The target is a NIPSNAP domain-containing protein from Roseobacteraceae.

Target sequence: MITCFLKYEIDPAKVADFEIYAKAWIHNINCMGGTHHGYWLPSEGPSDLAWCAFSFPSLADYETYRVEMETDPGCIAAYDHSERTKCIRRWDRHFTRPVLTGESPADLGLM

Starting minibinder: SSPEDEAFFKRLLENPAVFVLALRLVISLAKSKDPEEREIAKEILRILANAGENPEEAGREAARLMRELAKLIAERRGYKLPQ

Predicted starting complex, target first:
């Protein structure tokens, strides 16, 4: 399993446009073999930073999704919206190996 | 209608954000300088405006044409998505 973390720099005047983009992308990834973990929008602190995370079973599954998204009307619509509104100024993405649970008695050989 | 057309129709029914953005794309492309994009987008809008007593059938046909429009856009435009 891999998890991608995205940091977005957004236009603070266009957070509502970014929120609609985020809601669409949560659905898009969940429908296309991923698991979306959600978006985090500005609250207290910097007015122009947002975050999200999503996972795929492997980098191979992620590459399959990348091919499919190029012709997916839901992905194209969300991209077109971001380009027309200019709500996103830039983004950085990081692929990571997740550790989602602590140790259990079984993992330690205690069961 | 293909399984992919039906799947996208269901996404539009079940996710208002996807529906709103898809509709905004179509409205924008109805004003496109590209005649093929413009004519497909206008047909989608005509289908939805003339849904009448069978909005489910109109919605399915609109979803099919939206997928066709997306393929056309993909062939003509590069996208750089955060993913």
């Amino acid at each position: 399993m891999i998890t991608c973390f995205l940091k977005y720099e957004i236009d603070p005047a266009k957070v509502a446009d970014f929120e609609i983009y985020a809601k669409a992308w949560i659905h898009n990834i969940n429908c296309m073999g991923g698991t979306h973990h959600g978006y985090w929008l500005p609250s207290e602190g910097p007015s122009d930073l947002a975050w999200c995370a999503f996972s795929f079973p492997s980098l191979a599954d992620y590459e399959t999704y990348r091919v499919e998204m190029e012709t997916d009307p839901g992905c194209i619509a969300a991209y077109d919206h971001s380009e027309r509104t200019k709500c996103i100024r830039r983004w950085d993405r990081h692929f990571t190996r997740p550790v989602l649970t602590g140790e259990s008695p079984a993992d330690l050989g205690l069961m | 209608s293909s399984p992919e057309d039906e799947a996208f129709f269901k996404r539009l029914l079940e996710n208002p954000a996807v529906f709103v953005l898809a509709l905004r794309l179509v409205i924008s492309l109805a004003k496109s300088k590209d005649p093929e994009e413009r004519e497909i987008a206008k047909e989608i809008l005509r289908i939805l405006a003339n849904a009448g007593e069978n909005p489910e059938e109109a919605g399915r046909e609109a979803a099919r044409l939206m997928r066709e429009l997306a393929k056309l856009i993909a062939e003509r435009r590069g996208y750089k998505l955060p993913q």

All structures and binding outcomes here were computed, and none was measured in an experiment.

## Variant 1: L25S/K80R/L81N

Binder L25 rested on target A77 and D80, K80 grazed target Y79, and L81 lay against target W25, M69 and Y79. The edits severely compromised predicted affinity. No reliable bound arrangement emerged, perhaps because two leucines that covered target surface had become small polar residues.

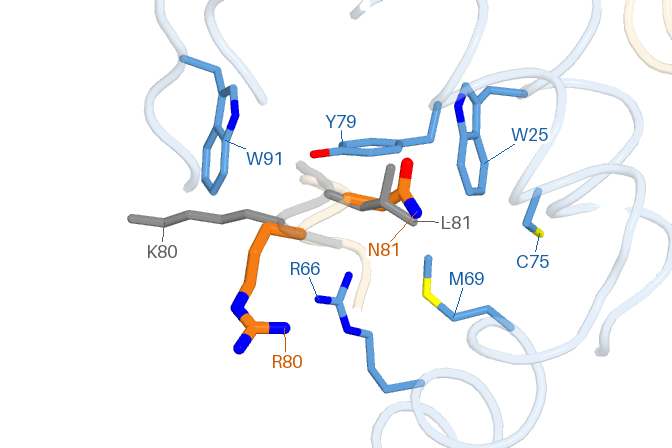
L81N and K80R near target W25, M69 and Y79, with old side chains gray, new ones orange and target residues blue. Throughout, dashed lines are the polar contacts of just the one model drawn; only those that persist from model to model count as bonds in the text.

## Variant 2: L21I/R77Y/K80L

Binder L21 sat among target I20, A77, A78 and H81. R77 had no lasting contact, and K80 only skimmed target Y79. Predicted affinity weakened greatly, and the binder could not be placed with confidence. Isoleucine branches closer to the backbone than leucine and may have fitted that site poorly, although three edits shared the result.

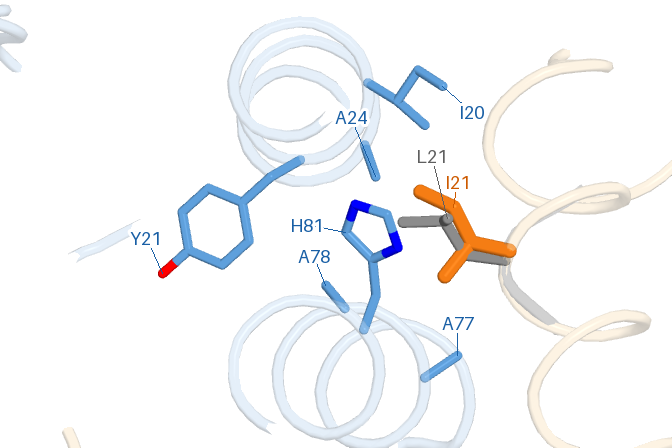
L21I, overlaid on the earlier design's pose, with target I20, A77, A78 and H81.

## Variant 3: E4K/I27E/S28A

Binder E4 and I27 made no persistent target contact, while S28 hydrogen-bonded to target R84. The sequence containing these edits was predicted to bind more tightly and became the working design.

A28 now leaned against R84, while K4 and E27 stayed off the target. Binder R77 came near the like-charged R84, and P82 lost a backbone hydrogen bond to target R93, so the contacts did not readily explain the gain. Alanine favors helices more than serine does and may have steadied the binder's second helix.

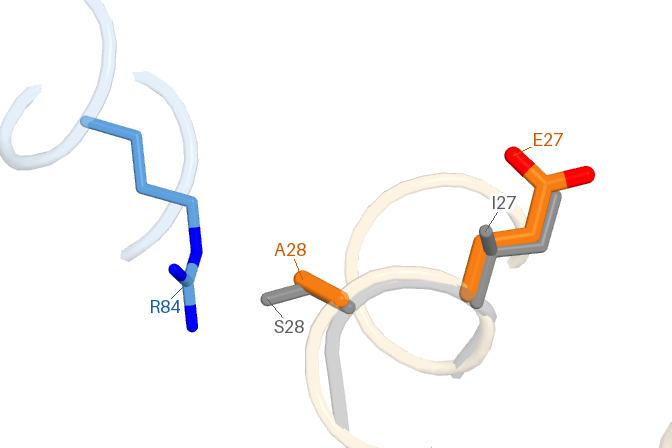
S28A and I27E, shown with target R84.

## Variant 4: F8L/L21F/Q83R

Binder F8 covered target P73, and L21 occupied its site by target I20 and A77. In the working design, the terminal Q83 touched target L6, W25 and F54 and hydrogen-bonded to Y8 and Y39, with backbone hydrogen bonds to Y62, Y65 and R66.

These edits cut predicted affinity sharply, leaving no dependable model of the complex. Either phenylalanine at 21 or arginine at 83 could have crowded a closely fitted site.

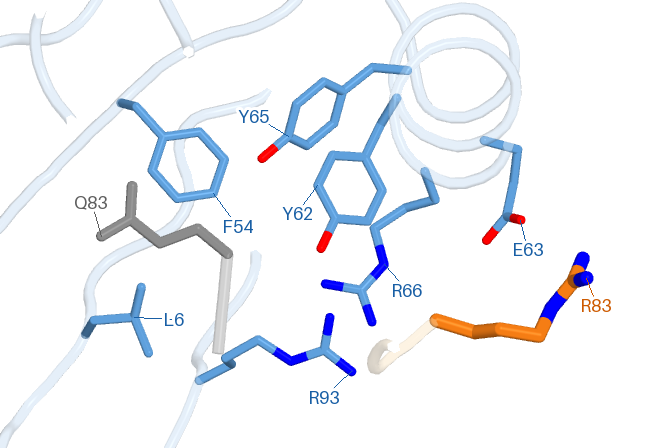
Q83R, overlaid on the earlier design's pose, with target L6, F54, Y62, Y65 and R66.

## Variant 5: V18E/R24K/L81Q

Binder V18 lay against target A24 and H27, and R24 brushed target D17, I20 and H81. L81 contacted target M69 and Y79 and made a backbone hydrogen bond to R66. Modelled affinity fell a long way.

E18 hydrogen-bonded to target H27 but brought its negative charge near D72, and binder A17 and L21 lost contacts nearby. K24 hardly reached the target. Q81 kept the leucine's partners and added target W25 and a hydrogen bond to the C75 backbone, making the charge at 18 the likelier problem.

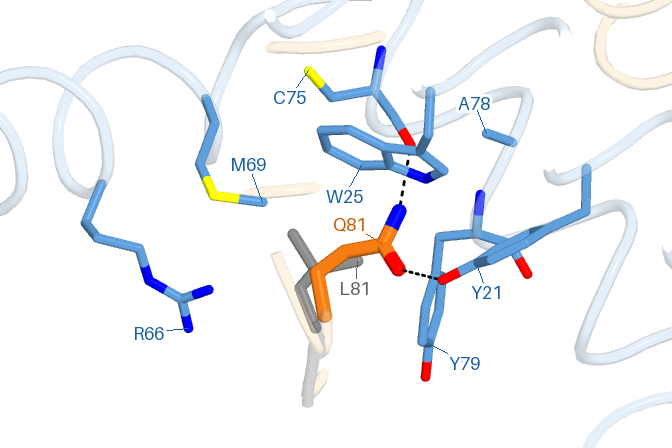
L81Q with target W25, R66, M69, C75 and Y79.

## Variant 6: R11E/A74R/L81K

Binder R11 lay along target H27 and C31, hydrogen-bonded to N28 and formed a salt bridge with D72. A74 touched target T71, and L81 met target M69 and Y79. This sequence was predicted to bind far more loosely.

E11 held on to H27 but faced D72 with a like charge. R74 and K81 both formed salt bridges with target E70, though K81 also sat near the positive R66 and left Y79. Turning the attraction to D72 into repulsion probably outweighed the new pairings.

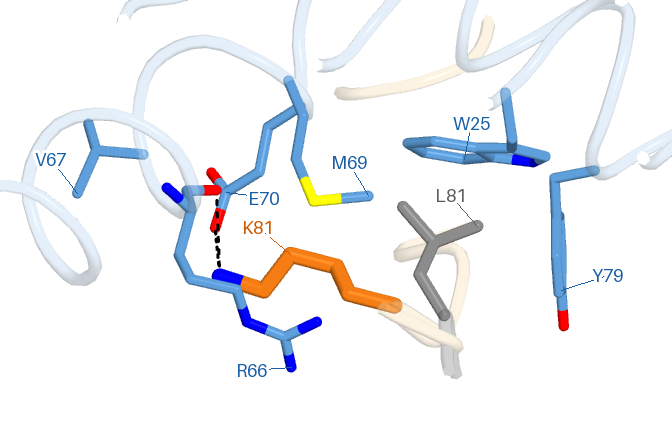
L81K with target R66, M69, E70 and Y79.

## Variant 7: N15T/R77Y/P82M

Binder N15 touched and hydrogen-bonded to target H27, R77 sat near target R84, and P82 rested on target Y8 and W91. The edits reduced predicted affinity.

T15 preserved both interactions with H27, and Y77 removed the charge repulsion without finding a partner. M82 kept W91 but exchanged Y8 for target I88. That shift, or losing proline's rigidity, might have been the cost.

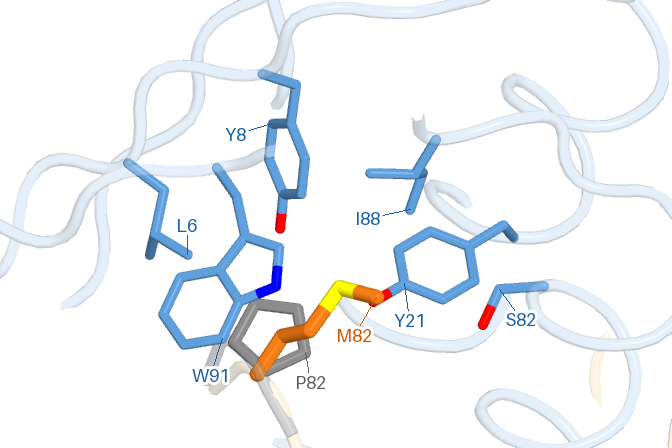
P82M with target Y8, I88 and W91.

## Variant 8: A28S/R77N/K80A

Binder A28 leaned on target R84, with R77 close to the same residue, and K80 made a backbone hydrogen bond to target Y79. Predicted affinity was much weaker.

S28 scarcely reached R84, N77 had no stable partner, and A80 lost the bond to Y79. Binder P82 regained its backbone bond to target R93, but Q83 lost target L6 and Y65. A shifted tail and two residues less suited to helices could both have contributed.

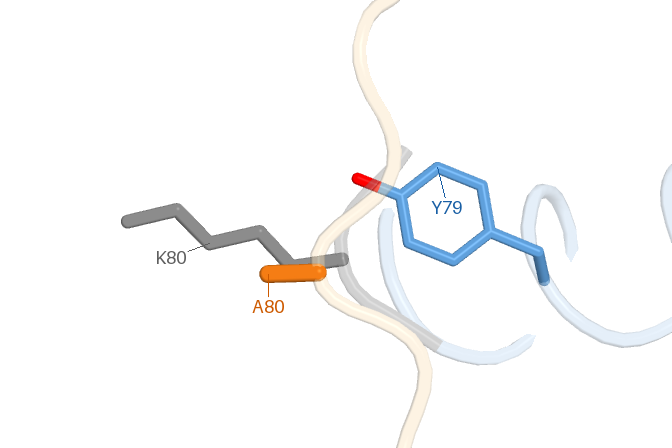
K80A beside target Y79.

## Variant 9: L21F/L81W

Binder L21 nestled among target I20, A77, A78 and H81, while L81 lay on target M69 and Y79. The sequence with both aromatic replacements was expected to bind much more loosely, and no convincing complex formed. L21F had now appeared twice with that result, suggesting too little room for a ring, though it was never tested alone.

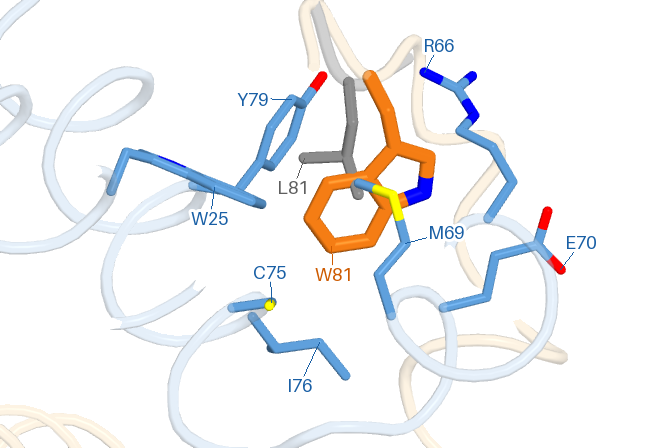
L81W with target W25, M69, C75 and Y79.

## Variant 10: F8Y/R11D/R67K

Binder F8 and R67 both contacted target P73, and R11 engaged target H27, N28, C31 and D72. These edits badly compromised predicted affinity.

K67 kept P73 and binder M66 joined it, but Y8 lost it. D11 retained only a glancing contact with H27, and binder A28 came off target R84. As in variant 6, an acid at 11 could not pair with D72, which plausibly explained part of the drop.

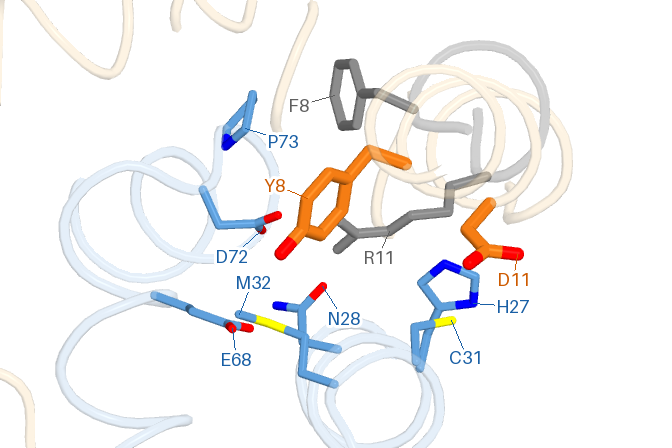
R11D and F8Y with target H27, N28, C31, D72 and P73.

## Variant 11: V18M/A28Y/Y79L

Binder V18 touched target A24 and H27, A28 touched target R84, and the binder's Y79 lay against the target's I76 and Y79. Computed affinity dropped steeply.

Y28 and L79 kept the same partners. M18 exchanged H27 for target G74, and binder A17 lost target K23 and A24, as it had with V18E. A longer side chain at 18, charged or not, may have pushed this end of the helix off the target.

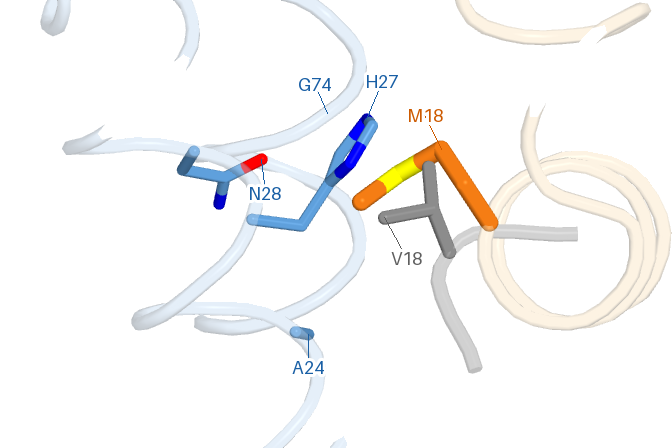
V18M with target A24, H27 and G74.

## Variant 12: R24L/A28G/R77Q

Binder R24 lightly touched target D17, I20 and H81, A28 rested on target R84, and R77 lay near that same arginine. The sequence was predicted to bind far less tightly.

L24 and G28 only grazed R84 and Q77 had no lasting contact, although binder K71 picked up target T71. Glycine probably loosened the helix as well as removing the methyl group that met R84. Once again, a variant that relieved the repulsion at 77 did not come out ahead.

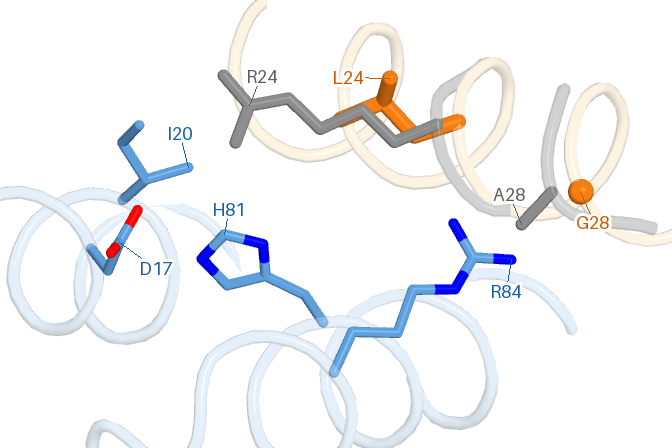
R24L and A28G with target D17, I20, H81 and R84.

## Variant 13: L81W/Q83W

Binder L81 contacted target M69 and Y79, and Q83 held its network of hydrogen bonds, including those to target Y8 and Y39. The edits left predicted affinity about as it was, and the working design was retained.

W81 spread over target W25, M69, C75 and Y79, whereas W83 gave up the network and merely brushed target W91 and R93. Broader hydrophobic contact at 81 may have offset that loss. Tryptophan was evidently tolerable at 81 here, pointing further toward L21F as the trouble in variant 9.

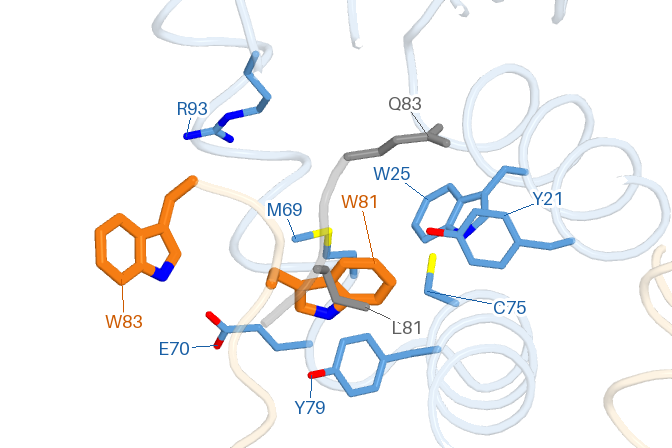
Q83W and L81W, with the old binder overlaid on the new pose, near target W25, M69, Y79 and R93.

## Variant 14: A17T/L25E

Binder A17 sat against target K23 and A24, and L25 against target A77 and D80. Predicted affinity weakened markedly.

T17 kept only A24. E25 kept the leucine's partners and formed a salt bridge with target R84, but it placed a carboxylate beside D80, and binder A28 lost R84. The new bridge probably could not repay that repulsion and the cost of partly burying a charge.

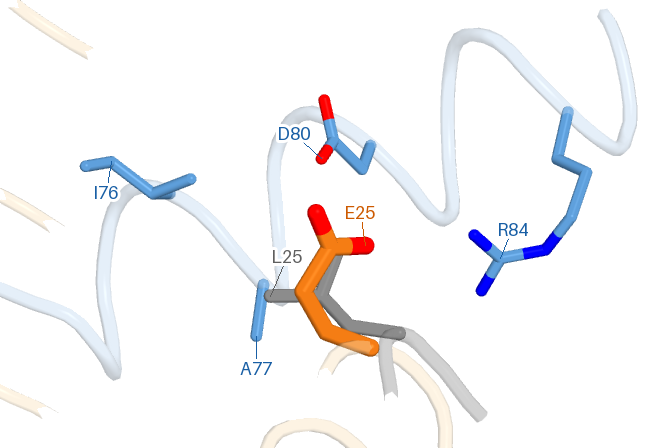
L25E with target A77, D80 and R84.

## Variant 15: L21I/A22R/A70W

Binder L21 filled its site by target I20, A77, A78 and H81, A22 just reached target A77, and A70 touched target P73. This sequence was predicted to bind much more weakly and had no trustworthy docked position. Two large residues had replaced alanines facing the target, so crowding was plausible, and L21I again accompanied a lost pose.

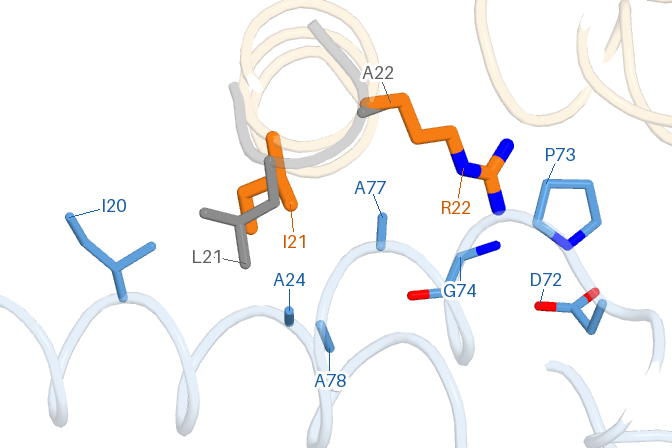
L21I and A22R with target I20, A24, P73, A77 and A78.

## Variant 16: L29M/A74K

Binder L29 skimmed target R84, and A74 touched target T71. The edits boosted predicted affinity, and this variant became the working design.

M29 remained peripheral, while K74 kept T71 and formed a salt bridge with target E70. Binder K71 also reached T71, and R77 no longer sat near target R84. The new charge pair was the likeliest benefit. R74 had made the same bridge in variant 6, where the accompanying edits may have masked its value.

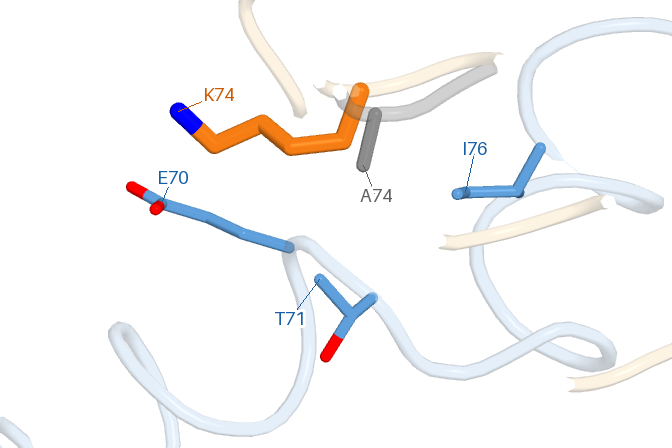
A74K with target E70, T71 and I76.

## Variant 17: F9Y/L81P/P82G

Binder F9 had no steady partner on the target. L81 now lay against target W25, M69, C75 and Y79, with a backbone hydrogen bond to R66, and P82 touched target W91. Predicted affinity improved, and the edits were carried forward.

Y9 stayed off the target. P81 settled against target C75, I76 and Y79, G82 passed lightly over several residues, and binder Y79 gained target D80. Q83 lost target L6 and R66 but kept its other hydrogen bonds. A rigid proline followed by a flexible glycine may have helped the tail follow this surface, though neither edit was isolated.

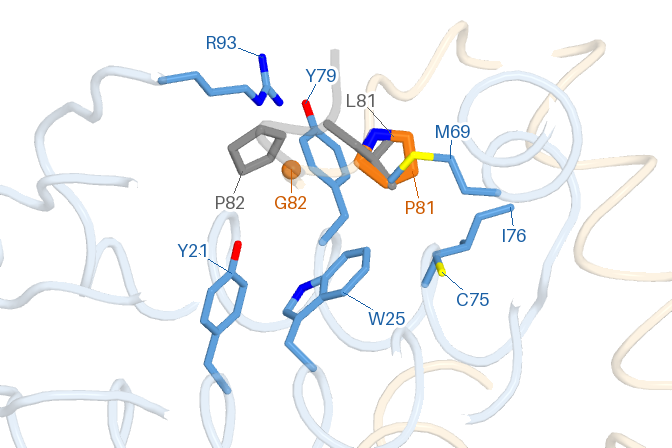
L81P and P82G with target W25, M69, C75, I76 and Y79.

## What the predictions favored

Variant 17 was the best design overall, with a confidently modelled interface and far better predicted binding than the start. It carried E4K/F9Y/I27E/S28A/L29M/A74K/L81P/P82G.

Final sequence: SSPKDEAFYKRLLENPAVFVLALRLVEAMAKSKDPEEREIAKEILRILANAGENPEEAGREAARLMRELAKLIKERRGYKPGQ

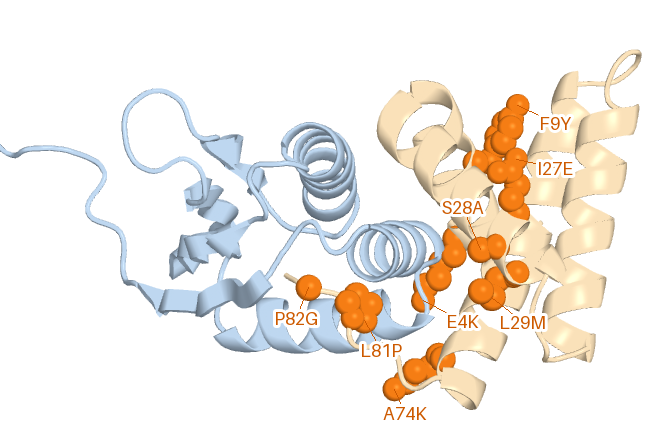
The final complex, with the target pale blue, the binder pale orange and side chains that differ from the start as orange spheres.

Because edits always came in groups, these preferences are inferences. On the binder's second helix, the predictions favored compact nonpolar side chains: A17 and V18 against target A24, L21 among target I20, A77, A78 and H81, L25 over target I76, A77 and D80, and A28 against target R84. Binder F8, R67 and A70 surrounded target P73, and I73 covered target I76.

Positive residues suited the target's acidic positions, with binder R11 pairing with D72 and K74 with E70, while binder N15 supplied a hydrogen bond to target H27. In the tail, the favored arrangement was binder Y79 and P81 against target I76 and Y79, then glycine, then Q83 hydrogen-bonding to target Y8, H36 and Y39.

The predictions argued against acids at binder positions 11, 18 and 25, near target D72 or D80, and against longer side chains at 18 or serine or glycine at 28. Leucine at 21 looked especially worth keeping, since every variant with isoleucine or phenylalanine there lost a reliable bound pose.